# Nanobody variants against ribosomal protein uS7c

The target was the eukaryotic small ribosomal subunit protein uS7c.

Target sequence: MSRRGTAENKIQKSDPIYRNRVVNMLINHIMKHGKKALAYRIFYRALKRIQQKTGQKNPLHVLREAVLEVTPKIAVKARRVSGSIQQVPIEIKSAQGKALAIRWLLVASRKRPGQNMAFKLSSELVDAAKGRGDAIRKKEETKKMAEANRTRAHSR

Starting nanobody, numbered sequentially along the chain: QVQLVESGGGLVQAGGSLRLSCAASGFTISNNVVGWYRQAPGKQRELVAAIIIQDLYAYADFVKGRFTISRGNAKNTVYLQMNSLSVEDTAVYYCATEILPPEPGEFYAYWGQGTQVTVSS

All structures and binding outcomes here were computed, and none was measured.

## The CDR loops around the target's Y44

Trial 1 introduced Y57S and E98W into the starting design, and predicted affinity fell sharply. The binder's Y57 had rested on target P16, while its E98 formed salt bridges with target R41 and R45 and lay against Y44. Tryptophan cannot pair with those charges, a plausible cost, but the variant could not be placed reliably and either mutation might have been responsible.

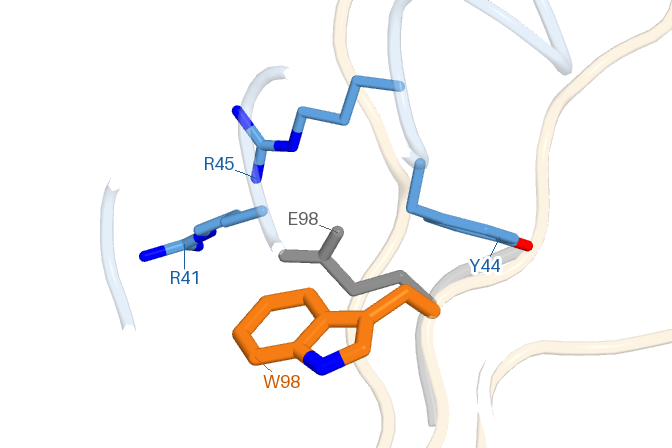
E98W overlaid on the earlier pose, with the old side chain gray, the new one orange and target R41, Y44 and R45 blue. In every panel, a dashed line is a polar contact in that particular model; a bond that most other predictions lack is treated as absent in the text.

Trial 2 combined V33L with I52K and ranked far worse than the start. Both original residues had touched target Y44, and I52 also met Y40. No dependable pose emerged, though a charged lysine may have suited that aromatic surface poorly.

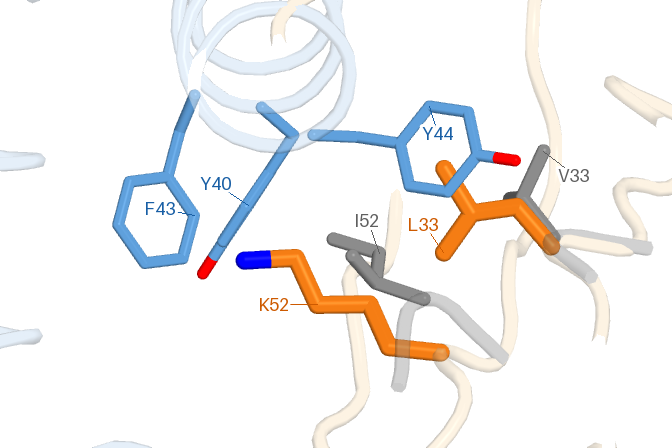
I52K and V33L overlaid on the earlier pose, beside target Y40, F43 and Y44.

In trial 3, L56W and E103T made binding much less likely, by the model. The binder's L56 had nestled against target V23 and F43, whereas its E103 only grazed Q52. Tryptophan might have been too bulky for that hydrophobic patch, but the modelled arrangement was too uncertain to tell.

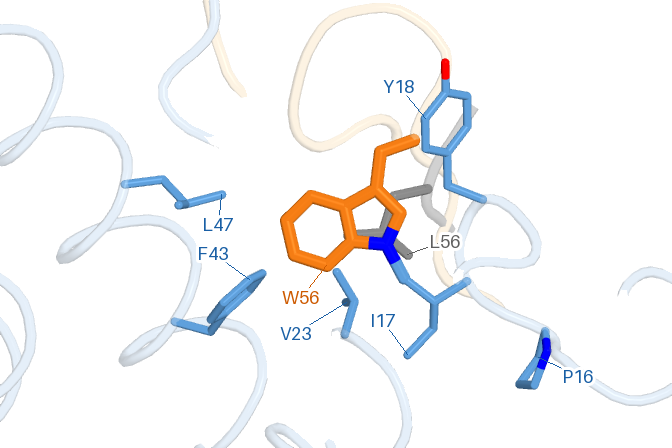
L56W with target P16, I17, Y18, V23, F43 and L47.

Trial 4, Y57F with E106V, also ranked far lower than the start. It removed the hydroxyl from the ring on target P16 and the acid that had paired with target R49. Without a trustworthy pose, the contacts did not settle which loss mattered.

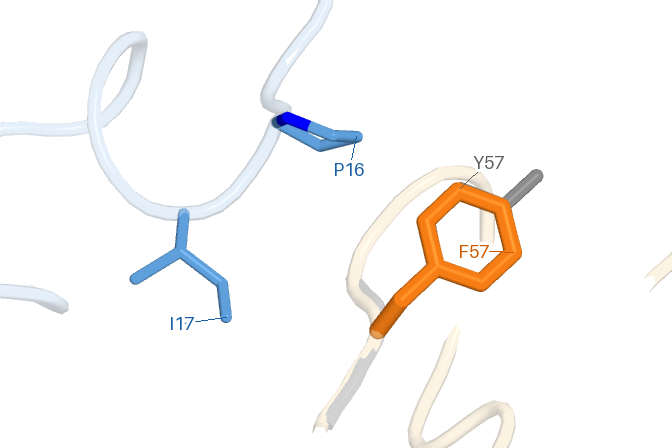
Y57F overlaid on the earlier pose, near target P16 and I17.

The mutations of trial 5, I53L and F107Y, were expected to hurt greatly. The binder's I53 had contacted target L47 and P59, and its F107 lay along R45, K48 and R49. Both changes were conservative, yet the model found no convincing placement, suggesting that at least one site was sensitive to shape or polarity. The start remained the running best.

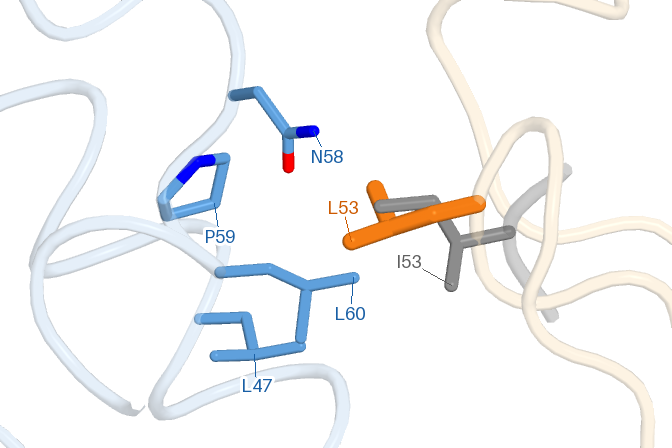
I53L among target L47, N58, P59 and L60.

## CDR3 and the helix around the target's Q52

Trial 6 made P104S and G105A, and predicted affinity rose. The binder's P104 had lacked a stable partner, whereas S104 made a backbone hydrogen bond with target Q52. Position 105 traded a light touch on target R49 for one on F119. Removing proline frees a backbone and replacing glycine restricts it, so together they may have reshaped the loop. Both were carried forward in the new running best.

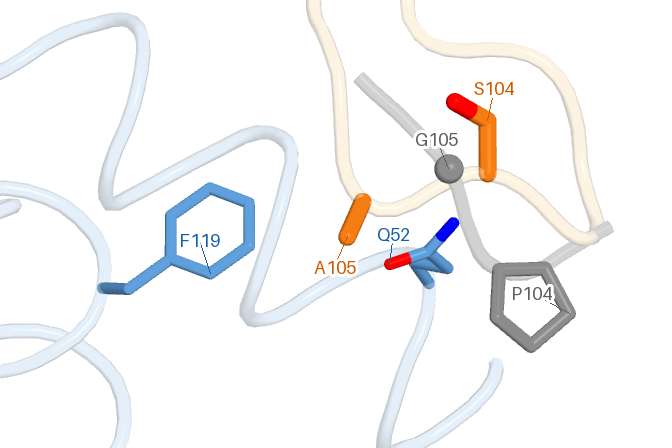
G105A and P104S with target Q52 and F119.

Trial 7 added P102A and F107R, which ranked far below that design. The binder's P102 had made a backbone hydrogen bond with target Q52, and its F107 had leaned on R45 and K48. The new pose was unreliable. Arginine could have been repelled by those basic residues, or losing proline could have loosened the loop.

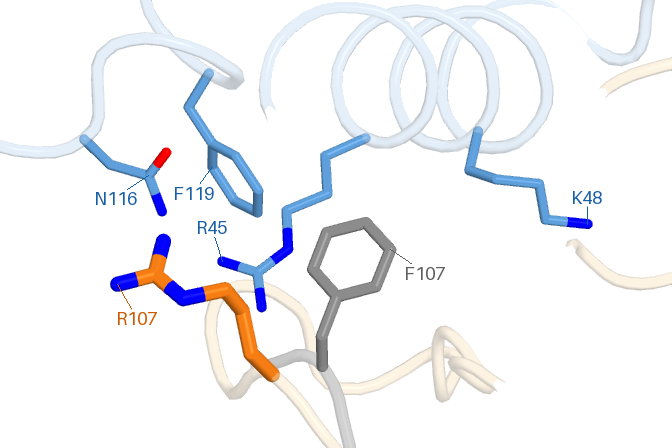
F107R overlaid on the earlier pose, with target R45, K48, N116 and F119.

With I52V and L100I in trial 8, predicted affinity dropped steeply. In the running best, I52 met target Y44, and L100 met target K48 and Q52. Shortening one side chain and moving the other's branch may have spoiled a close fit, although no credible pose was available to check.

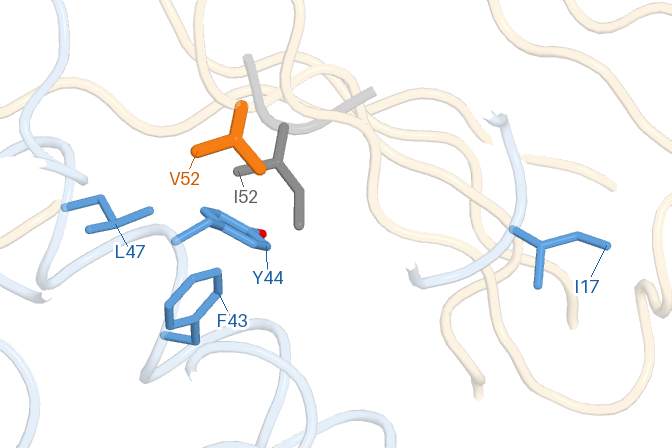
I52V beside target I17, F43, Y44 and L47.

## The aromatic patch at the target's Y40, F43 and Y44

Trial 9 paired L56F with P101Y and ranked worse than the running best. The binder's L56 had touched target I17, F43 and L60; F56 met N20, V23, Y40 and F43 as the pose shifted. Y101 lost proline's slight contact with target Q52. Binder I53 and F107 gained packing, but the hydrogen bond from S104 to target Q52 disappeared, so the rearrangement may have cost more than it returned.

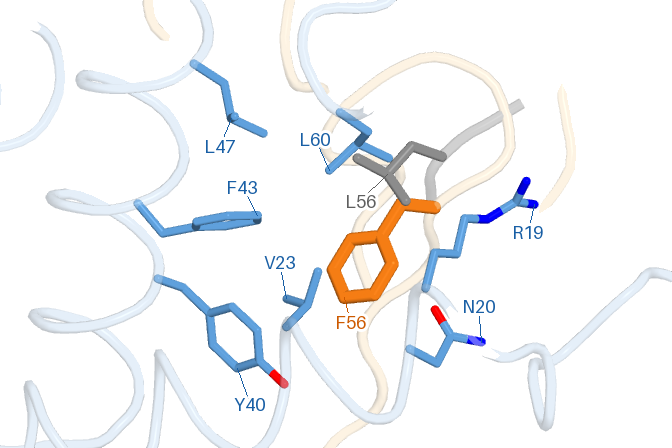
L56F with target R19, N20, V23, Y40, F43, L47 and L60.

Trial 10 paired V33F with Y57T and ranked far better. The binder's V33 had packed against target Y44, while F33 spanned both R41 and Y44. An aromatic ring can lie against arginine as well as tyrosine, which may have helped. T57 gave up faint contacts with target P16 and I17.

The binder also moved. Its N32 gained a hydrogen bond to target Y44, and its A105 a backbone hydrogen bond to R49. Its E98 exchanged packing and a hydrogen bond with target Y44 for a backbone hydrogen bond, and its L56 left target L60. Neither mutation could be credited alone, and both entered the running best.

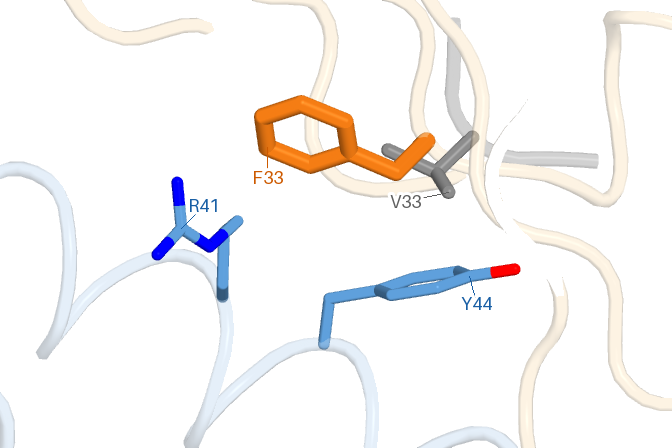
V33F beside target R41 and Y44.

In trial 11, F33Y and L100Y left predicted affinity about unchanged and were not kept. The binder's Y33 retained target R41 and Y44, while Y100 extended leucine's contact with target K48 to R49 and Q52. The backbone hydrogen bond from binder A105 to R49 was lost, perhaps offsetting the added packing.

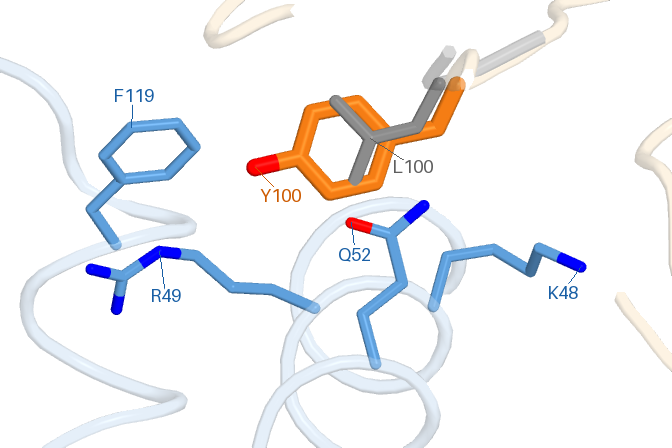
L100Y with target K48, R49, Q52 and F119.

Trial 12 tried F33Y with I53N, a pair expected to hurt severely. The binder's Y33 again held target R41 and Y44, and its A105 again lost the bond to R49, this time settling against F119. Binder I53 had brushed target L47, K48, Q51 and P59; N53 brushed L47, N58 and L60. Comparison with trial 11 cast suspicion on the polar asparagine beside these leucines, although I53N was never tested alone.

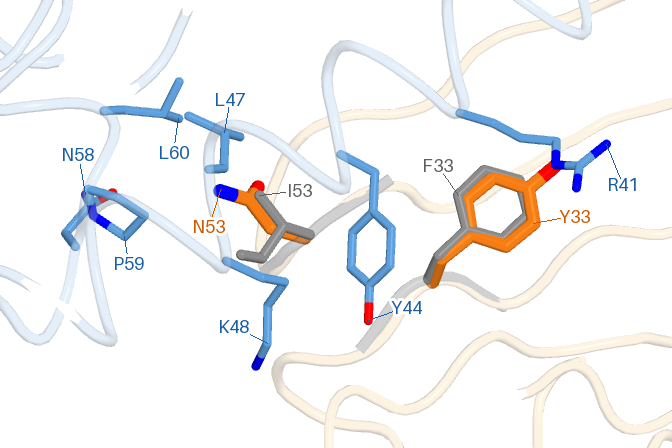
I53N and F33Y with target R41, Y44, L47, K48, N58, P59 and L60.

Trial 13, I52L with E103Q, ranked lower than the running best. The binder's I52 had bridged target Y40 and Y44, but L52 lay against F43 instead. Position 103 skimmed target Q52 before and after. Isoleucine's branching may therefore have fitted the tyrosines better, though the lost charge at 103 could also have contributed.

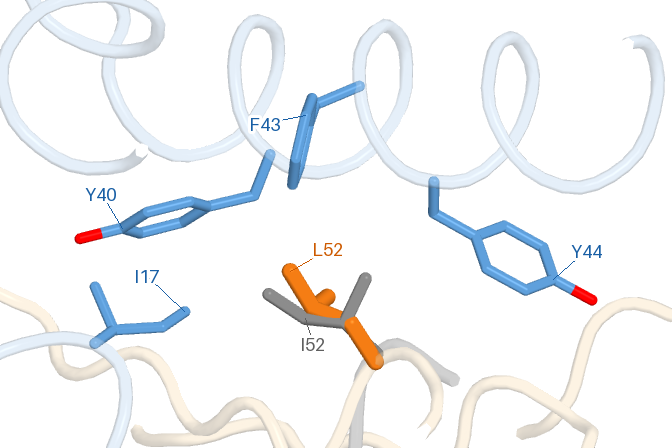
I52L with target I17, Y40, F43 and Y44.

## The basic edge at the target's K48 and R49

Trial 14 introduced N32D and E106R and ranked about level with the running best, which stayed in place. The binder's D32 kept the hydrogen bond to target Y44 and added a salt bridge with K48, while R106 lost glutamate's marginal contact with target R49. Salt bridges can yield little because water also stabilizes the separate charges; alternatively, the mutations may have cancelled out.

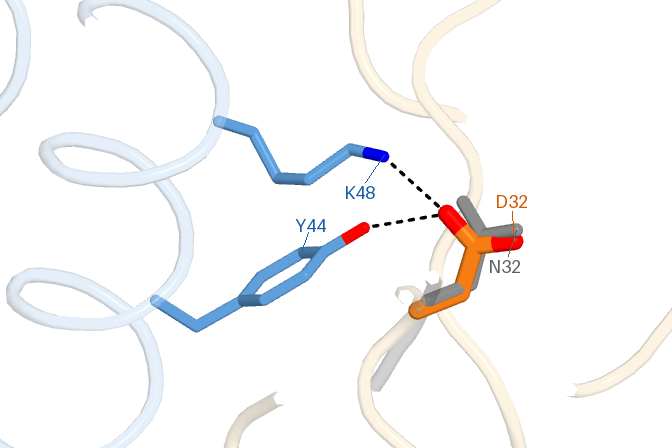
N32D beside target Y44 and K48.

In trial 15, S104T and A105G made binding about equally likely, by the model, and were not adopted. The binder's T104 lost serine's glancing contacts with target R49 and Q52. G105 preserved the backbone hydrogen bond to target R49, which evidently did not require alanine's methyl group.

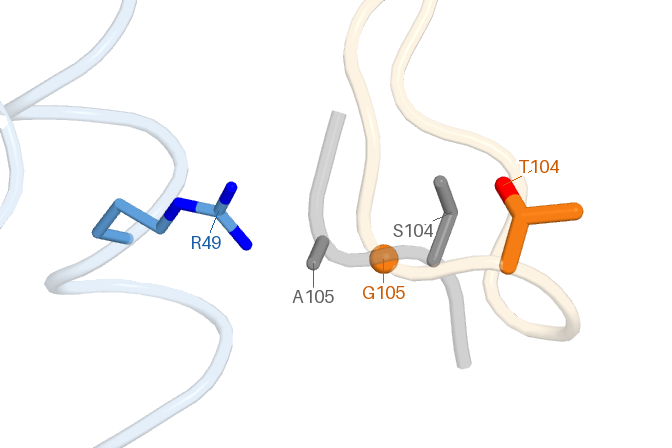
A105G and S104T near target R49, with the old binder overlaid on the new pose.

## The interface as a whole

The best design overall came from trial 10. It carried V33F, Y57T, P104S and G105A, ranked far above the start and had a confidently predicted interface.

Final sequence: QVQLVESGGGLVQAGGSLRLSCAASGFTISNNFVGWYRQAPGKQRELVAAIIIQDLTAYADFVKGRFTISRGNAKNTVYLQMNSLSVEDTAVYYCATEILPPESAEFYAYWGQGTQVTVSS

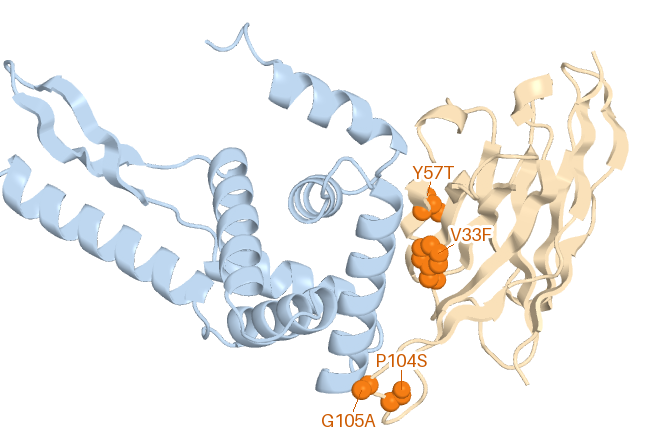
The final complex, with the target pale blue, the binder pale orange and side chains that differ from the start as orange spheres.

The predictions favored hydrophobic cover for the target's aromatic patch: a ring at binder position 33 across target R41 and Y44, isoleucine at 52 against Y40 and Y44, and leucine at 56 against V23 and F43. The binder's L47 and A58 also covered target Y40, and isoleucine remained preferred at binder position 53.

Along the target's basic residues, they favored binder E98 pairing with R41 and R45, L100 against K48, and F107 across Y44, R45 and K48. Hydrogen bonds from binder N31, N32 and A105 completed the interface, with small residues tolerated at 104 and 105.

The predictions argued against losing the acid at 98, placing aromatic bulk at 56, or altering 52, 53 or 107, even conservatively. Extra contacts at 32 or 100 brought no clear predicted gain. Because every trial changed two residues, each single-position preference remained an inference.